# Side-chain changes in a nanobody against a Bacillota nucleotidyltransferase domain protein

The starting design is a 115-residue nanobody, modelled against helices and neighbouring loops of a nucleotidyltransferase domain-containing protein from Bacillota.

Target sequence: MDRTALLETVRRIALEHVRGTDVRVYLFGSWARGEERRSSDIDIGLWSSRPLSREWIASLRERFEESTVPRRVDVVDLTRVDPAFVQRVLKEGIQWSDSEIASKPPSGR

Starting design: QLQLVESGGGLVQAGGSMRLSCAASRNPETLITGWHRQAPGKQRELVAKILGKWTFLADSVKGRFTISRDNTKNTVYLQMNSLKVEDTAVYYCAAFEFGVEDDYWGQGTQVTVSS

Structure prediction before any mutation:
């Protein structure tokens, strides 16, 4: 149940799912703020310039359900939610990427 | 804009094996591609799907079916082993693209498992 290992597992699954697409992956909510409790869901946001297929999103949720991650992972399609919510996630969330040098999320944002 | 063509169906005895093929008109690596089936009088149900290296199999077929992809042929395969009469259905290839809301479906291929 190490926090770092848990988040790295979630990150790897999400990034593998979006590989070869323009989809951006954000960690947000209490886990992004370091305010998570034992029962807190891990909140993941997916952002793209194009609407995301519902079945494609559902497959990511199934992938998390099959995994060893011992928490519920809540996958939010940011292309279909209120713009104000999107702006909060983009401002305050942590963007995940395979290239840590070029895309490390800004601290305190 | 994506075409899917199934092949490989037919009649097989229970306990036997069969391989279905789904040829896609372009590289399906970034698509959720897979198989659904519909038995007479039943709703269409997911059998298996693949994206990149990740695969998913419905509980009813785990241990008996496998799904794979050959990117050089743009083809997804469903290998069906230890077939049961309950596996009798029309099998449909389907694909789901991240930036497209419409689904892509093949015409279906009949699989009949006789006892």
């Amino acid at each position: 149940m190490d926090r770092t290992a848990l988040l790295e597992t979630v990150r790897r699954i999400a990034l593998e799912h979006v590989r070869g697409t323009d989809v951006r992956v954000y960690l947000f909510g209490s886990w992004a703020r370091g305010e998570e409790r034992r029962s807190s869901d891990i909140d993941i946001g997916l952002w793209s310039s194009r609407p995301l297929s519902r079945e494609w999103i559902a497959s990511l949720r199934e992938r998390f359900e099959e995994s060893t991650v011992p928490r519920r992972v809540d996958v939010v399609d940011l292309t279909r939610v209120d713009p104000a919510f999107v702006q909060r996630v983009l401002k305050e969330g942590i963007q995940w990427s395979d290239s840590e040098i070029a895309s490390k999320p800004p601290s305190g944002r | 804009q994506l075409q899917l063509v199934e092949s490989g169906g037919g009649l097989v005895q229970a306990g036997g094996s069969m391989r279905l093929s789904c040829a896609a008109s372009r590289n399906p690596e970034t698509l959720i591609t897979g198989w659904h089936r519909q038995a007479p009088g039943k709703q269409r149900e997911l059998v298996a799907k693949i994206l990149g290296k990740w695969t998913f199999l419905a509980d009813s077929v785990k241990g008996r079916f496998t799904i794979s992809r050959d990117n050089t042929k743009n083809t997804v395969y469903l290998q069906m082993n230890s077939l049961k009469v309950e596996d009798t259905a029309v099998y449909y290839c389907a694909a789901f693209e991240f930036g497209v809301e419409d689904d892509y479906w093949g015409q279906g291929t009949q699989v009949t498992v006789s006892s």

All structures and binding outcomes here are computed, not measured. Residues are numbered sequentially along each chain, without an antibody numbering scheme.

In the binder's CDR1, T30 rests against target G20, and I32 against target W56 and S59. In CDR2, K49 pairs with target E62, L51 touches target H17, and W54 and F56 both reach target E66. In CDR3, F96 meets target E55, F98 lies between target W56 and nearby loops, and E101 forms a salt bridge with target R80.

Each step changes the baseline, meaning the best design so far.

## Step 1: W54V + F98S

With W54V + F98S, predicted affinity is far lower. Binder W54 normally covers target S59 and R63 and hydrogen-bonds to E66, while binder F98 contacts target T21, V23, R50 and W56. Without these rings the nanobody cannot be placed reliably, though this step cannot apportion the loss. The starting design remains the baseline.

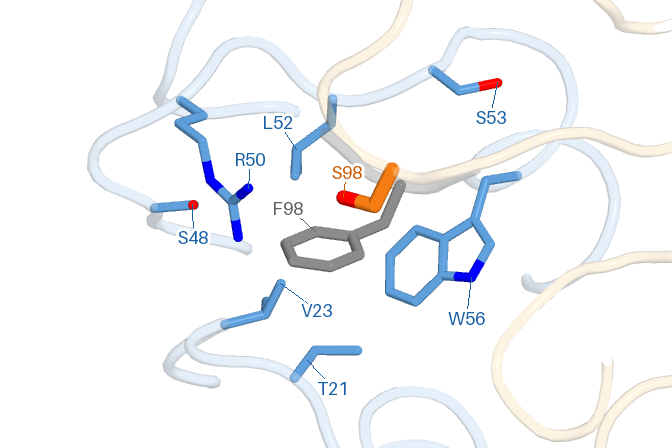
F98S overlaid on the baseline pose, with the old side chain gray, the new one orange, and target residues including T21, R50 and W56 blue. In every panel, a dashed line is a polar contact in that particular model; a bond that most other predictions lack is treated as absent in the text.

## Step 2: K49V

K49V makes predicted affinity much lower and is set aside. The CDR2 lysine hydrogen-bonds to S59 and forms a salt bridge with E62 on a target helix. Valine has neither the reach nor the charge for this, which probably explains why no dependable binding pose emerges.

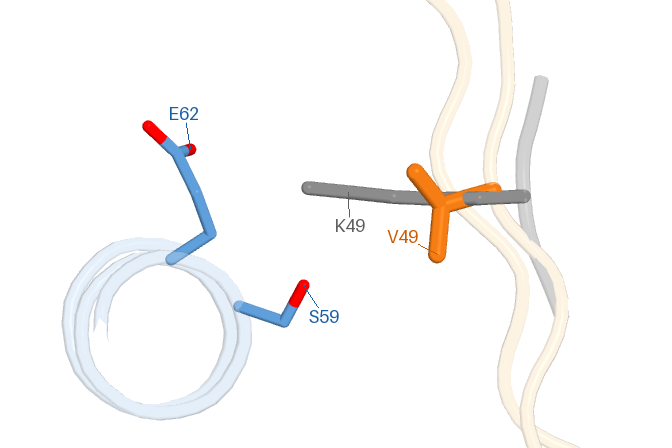
K49V beside target S59 and E62.

## Step 3: I32Y

Predicted affinity is far lower with I32Y, so isoleucine stays. In the baseline, this compact CDR1 side chain fits against target W56 and S59. The variant's placement is uncertain, but a rigid tyrosine ring may be too bulky for that space.

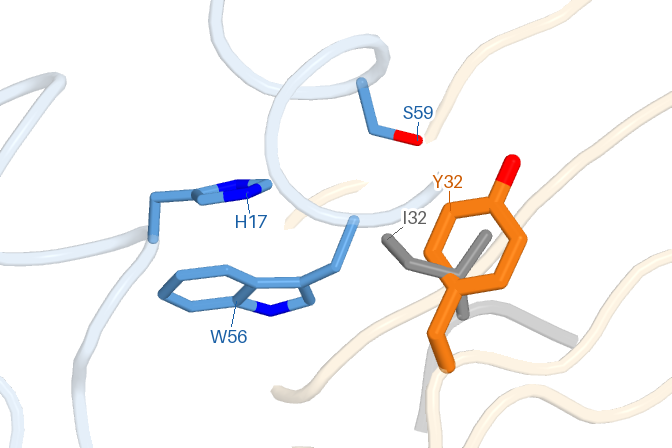
I32Y with target H17, W56 and S59.

## Step 4: F98S

F98S alone gives higher predicted affinity. Serine keeps this CDR3 position's contacts with target T21 and W56 and its backbone hydrogen bond to S53, while giving up V23 and R50. The contacts do not explain the gain, but the result points to W54V as the likely problem in step 1. F98S enters the baseline.

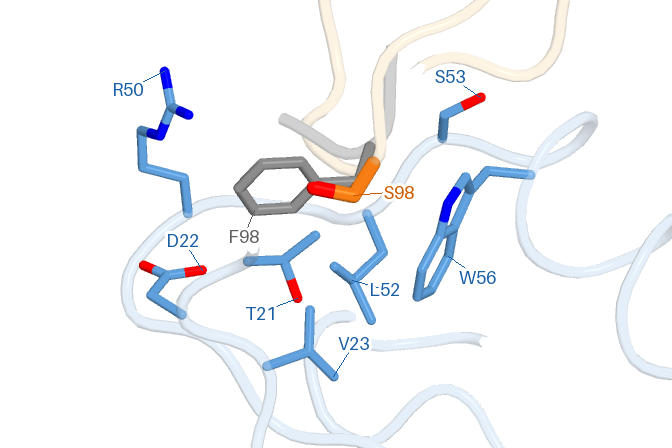
F98S among target T21, V23, R50, S53 and W56.

## Step 5: T30N + F96Y

The pair T30N + F96Y leaves predicted affinity much lower. In the baseline, binder T30 only grazes target R19 and G20, and binder F96 leans on target E55. The variant has no reliable pose. Tyrosine's added hydroxyl may fit poorly, but its effect cannot be separated from asparagine's, and neither is kept.

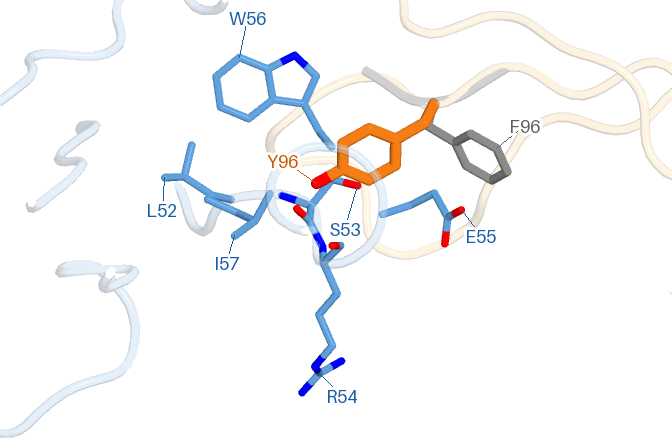
F96Y overlaid on the baseline pose near target S53, E55 and W56.

## Step 6: I32Q + K49Q

For I32Q + K49Q, predicted affinity is far lower, and the baseline holds. One glutamine puts a polar amide where isoleucine meets target W56 and S59; the other removes the charge that pairs with target E62. Either could account for the lack of a well-defined complex.

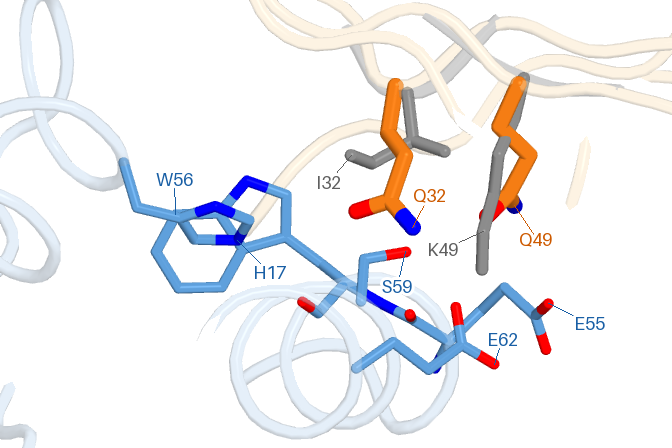
I32Q + K49Q superimposed on the baseline pose, with target W56, S59 and E62.

## Step 7: W54S

W54S yields much lower predicted affinity, so tryptophan is retained. Its broad indole lies against target S59 and R63 and offers an NH for hydrogen bonding to E66. Serine can donate a hydrogen bond too, but is probably too short to span this patch, and the variant finds no convincing placement.

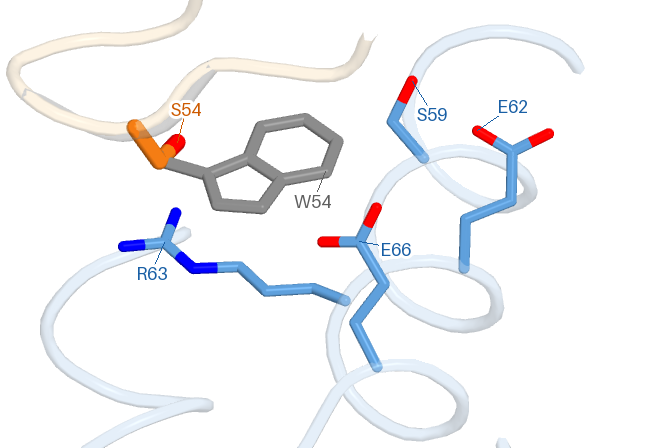
W54S laid onto the baseline pose beside target S59, R63 and E66.

## Step 8: I32D

With I32D, predicted affinity is far lower, and the change is dropped. Aspartate would bring a negative charge to the spot where isoleucine touches target W56 and S59. Shielding a charge from water without a partner is costly, a plausible cause, although there is no trustworthy pose to inspect.

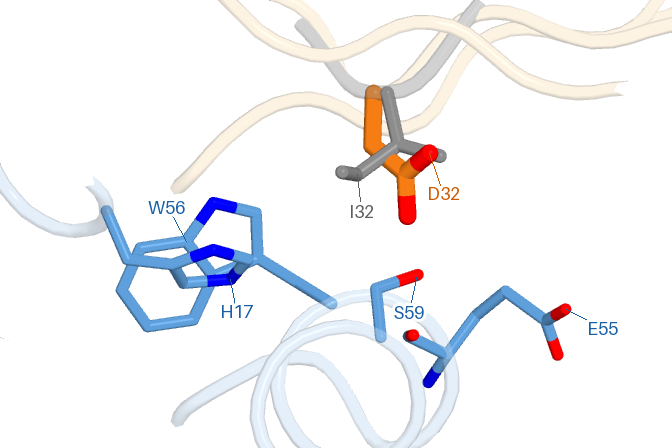
I32D overlaid on the baseline pose near target E55, W56 and S59.

## Step 9: I32H + S98D

Combining I32H + S98D gives much lower predicted affinity. Binder I32 and S98 both touch target W56, so the changes would flank its indole with a polar ring and a carboxylate. Either may be unsuitable, and the binding geometry is unresolved. Neither is carried forward.

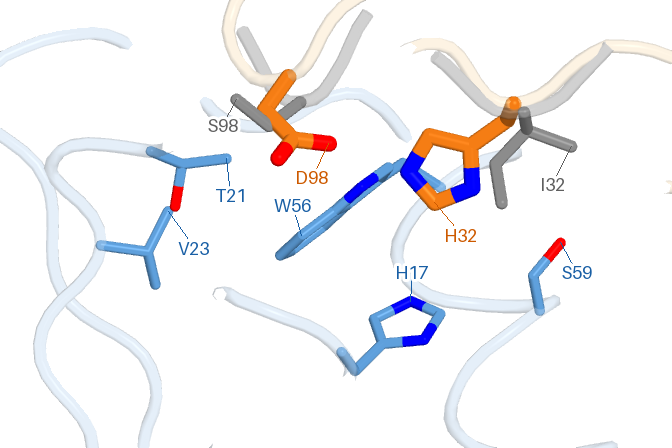
I32H + S98D laid onto the baseline pose, with target T21, W56 and S59.

## Step 10: F96I

Predicted affinity is higher with F96I, which joins the baseline. Phenylalanine at this CDR3 position contacts target E55, whereas isoleucine reaches both E55 and W56, suggesting that its branched shape fits the helix better.

Other contacts shift as well. Binder T30 settles against target G20, and binder E101 gains a salt bridge with target R54. Meanwhile, binder I32 loses target S59 and binder S98 loses target T21. The benefit may therefore come partly from how the whole nanobody sits.

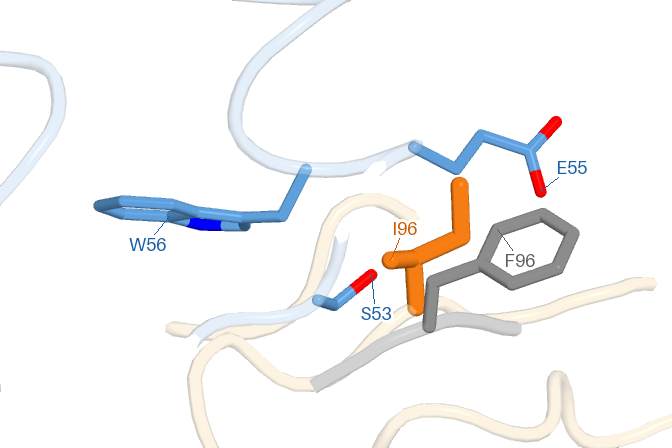
F96I beside target S53, E55 and W56.

## Step 11: W54L

W54L results in far lower predicted affinity and is not kept. In the current baseline, binder W54 lies against target R63 and hydrogen-bonds to E66. Leucine is hydrophobic but lacks a flat ring and a side-chain donor. The absence of a reliable pose suggests that hydrophobicity alone is insufficient here.

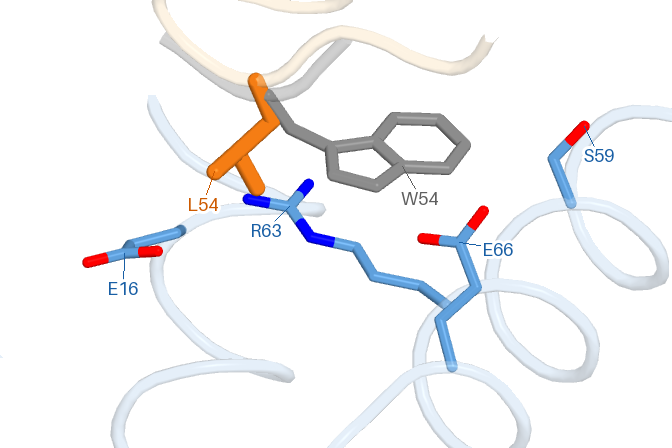
W54L superimposed on the baseline pose near target S59, R63 and E66.

## Step 12: W54V

On its own, W54V makes predicted affinity much lower. Valine is probably too short to replace the ring against target R63, and its side chain cannot hydrogen-bond to E66. As in step 1, the nanobody's placement is uncertain, supporting the inference that this change drives that earlier loss. The baseline stands.

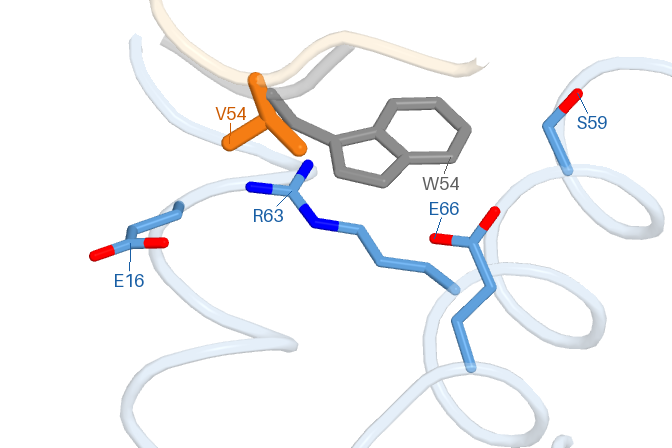
W54V overlaid on the baseline pose, with target S59, R63 and E66.

## Step 13: W54K

Predicted affinity is far lower for W54K, so W54 stays. Lysine could in principle pair with target E66, but it would also replace the ring against target R63 with a like charge. No credible pose results, suggesting that a potential salt bridge cannot substitute for the indole's shape.

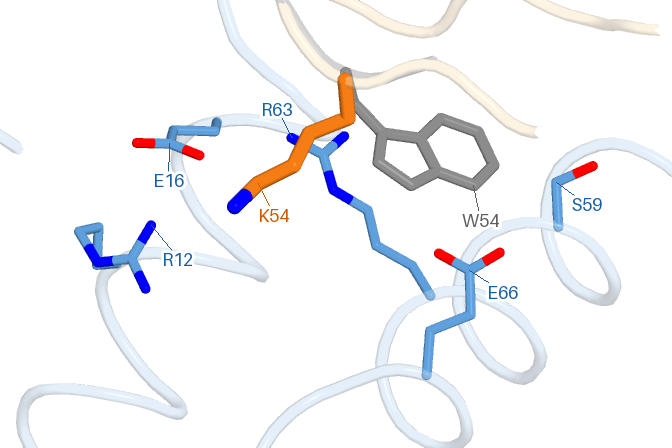
W54K laid onto the baseline pose among target R12, E16, R63 and E66.

## Step 14: S98F

S98F, which restores the starting residue, gives lower predicted affinity. The ring keeps target W56 and adds T21, V23, R50 and L52, but the backbone hydrogen bond to S53 disappears. Binder T30 also loses its hold on target G20, and binder E101 its salt bridge with target R54. Accommodating phenylalanine may cost more than its wider contact repays. Serine remains in the baseline.

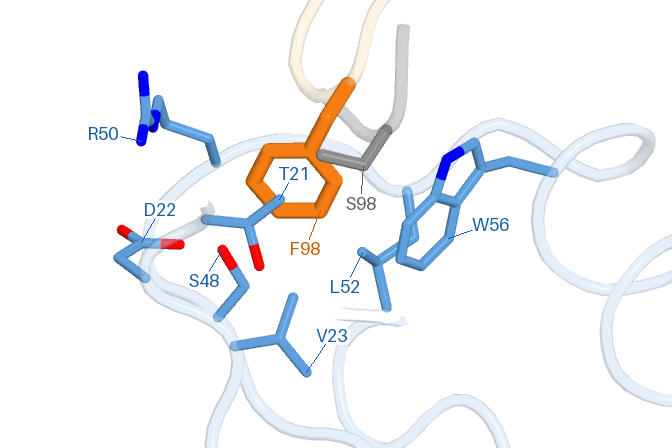
S98F among target T21, V23, R50, L52 and W56.

## Step 15: W54D

With W54D, predicted affinity is much lower, and the baseline is unchanged. Aspartate might attract target R63, but it removes the ring resting there and replaces the donor to target E66 with a potentially repelling charge. The variant cannot be positioned with confidence. Small, hydrophobic and charged replacements all fare poorly, so losing the indole is the likeliest common cause.

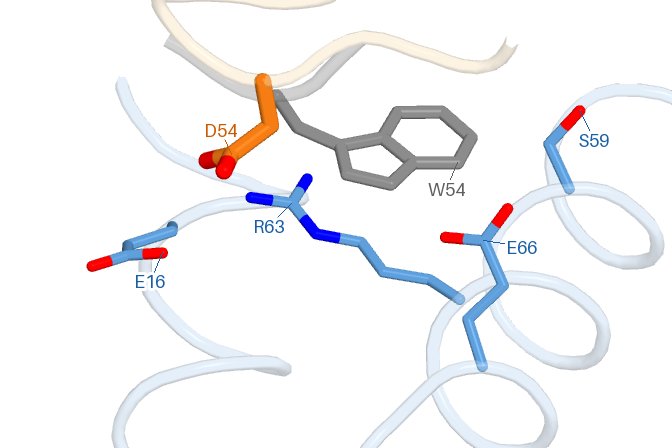
W54D overlaid on the baseline pose beside target S59, R63 and E66.

## Step 16: F56R + S98Y

Together, F56R + S98Y give higher predicted affinity, and both enter the baseline. In CDR2, phenylalanine simply touches target E66, whereas arginine lies along target E62 and forms salt bridges with both glutamates, complementing this acidic stretch of helix.

In CDR3, tyrosine preserves serine's contact with target W56 and the backbone hydrogen bond to S53. It also covers target T21, D22 and V23 and hydrogen-bonds to D22 and R50. Its hydroxyl may suit these polar loops better than phenylalanine's bare ring does, but neither change is tested alone, so the gain belongs to the pair.

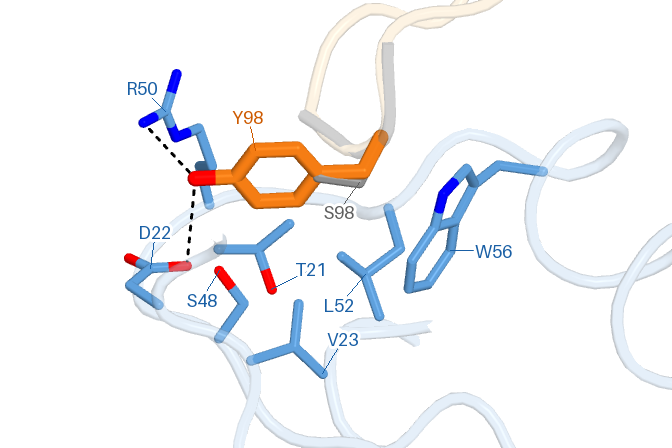
S98Y with target T21, D22, V23, R50 and W56.

## Step 17: I96Y

I96Y leaves predicted affinity far lower, so isoleucine is kept. Tyrosine still meets target E55 but no longer W56. Binder E101 loses its salt bridge with target R54 and comes against P51 instead. Phenylalanine at binder position 96 also lacks the W56 contact and that bridge, suggesting that an aromatic ring here seats CDR3 less well.

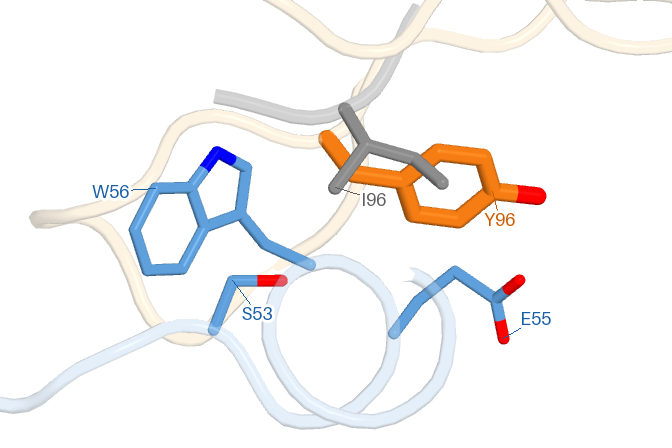
I96Y beside target S53, E55 and W56.

## Step 18: I32T + R56L

Predicted affinity is much lower with I32T + R56L, and neither change is adopted. Threonine offers target W56 less nonpolar surface than isoleucine does, and leucine cannot reproduce arginine's salt bridges to target E62 and E66. With simultaneous changes and no dependable pose, each one's share is unknown.

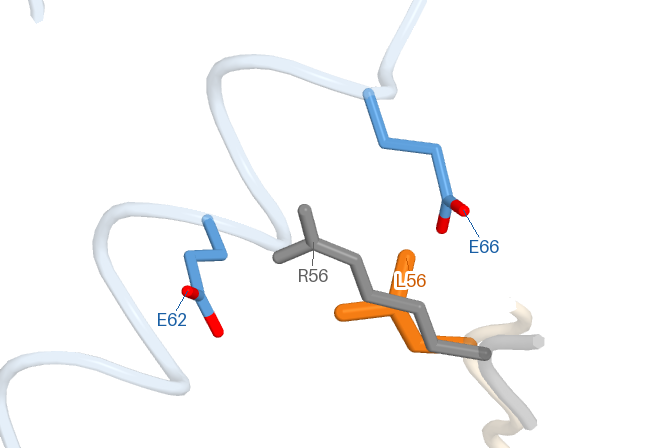
R56L beside target E62 and E66.

## Step 19: I32D + R56L

I32D + R56L gives far lower predicted affinity, leaving the baseline in place. The pair puts a charge where isoleucine meets target W56 and removes the charge facing target E62 and E66, and no clear binding mode emerges. I32D alone is very unfavorable in step 8, so this result says little about R56L.

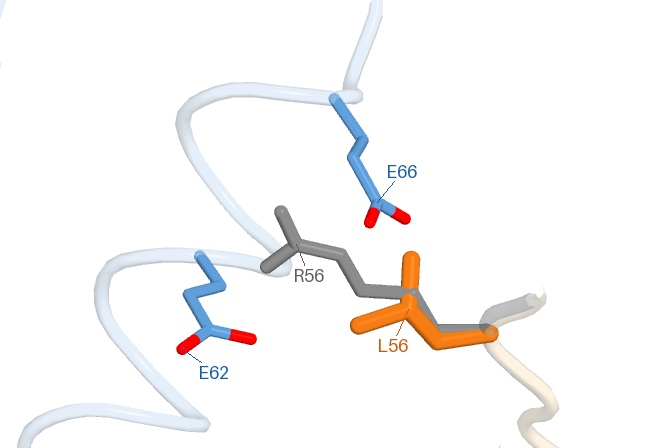
R56L superimposed on the baseline pose near target E62 and E66.

## The final design

The best design is the baseline from step 16. It differs from the start by F56R + F96I + F98Y, has far higher predicted affinity, and forms a confidently modelled interface.

Final sequence: QLQLVESGGGLVQAGGSMRLSCAASRNPETLITGWHRQAPGKQRELVAKILGKWTRLADSVKGRFTISRDNTKNTVYLQMNSLKVEDTAVYYCAAIEYGVEDDYWGQGTQVTVSS

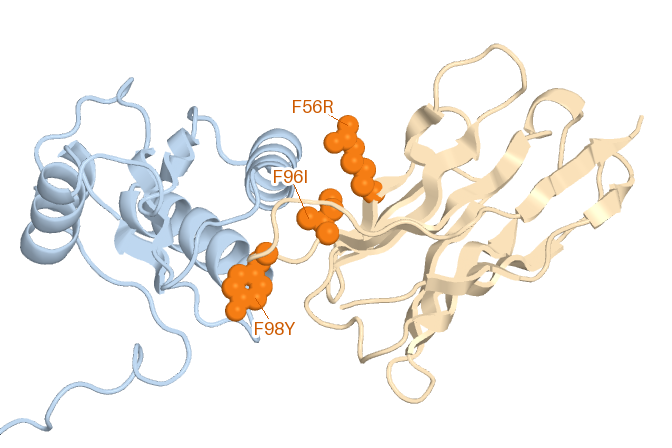
The whole final complex, with the target pale blue, the binder pale orange, and side chains that differ from the start as orange spheres.

## What this target wants from a binder

Along the target helix from S59 to E66, the predictions favor an indole accompanied by positive charges. Binder W54 covers target S59 and R63 and hydrogen-bonds to E66, and every replacement tried is strongly disfavored. Binder K49 supplies reach and charge toward target S59 and E62. Binder R56 complements target E62 and E66, although its support comes only from paired changes.

Around target W56, the predictions favor compact, branched hydrophobic side chains, with isoleucine at binder positions 32 and 96. At position 98, serine outranks phenylalanine, and tyrosine accompanied by R56 ranks higher still, hydrogen-bonding to the target loops. The best design also keeps binder T30 against target G20 and binder E101 paired with target R54 and R80.

The predictions argue against replacing binder W54, removing the charge at 49, putting bulky or charged residues at 32, or using aromatic rings at 96. A larger side chain can touch more of the target and still lower predicted affinity, so its new contacts must be weighed against the hydrogen bonds and salt bridges lost around it.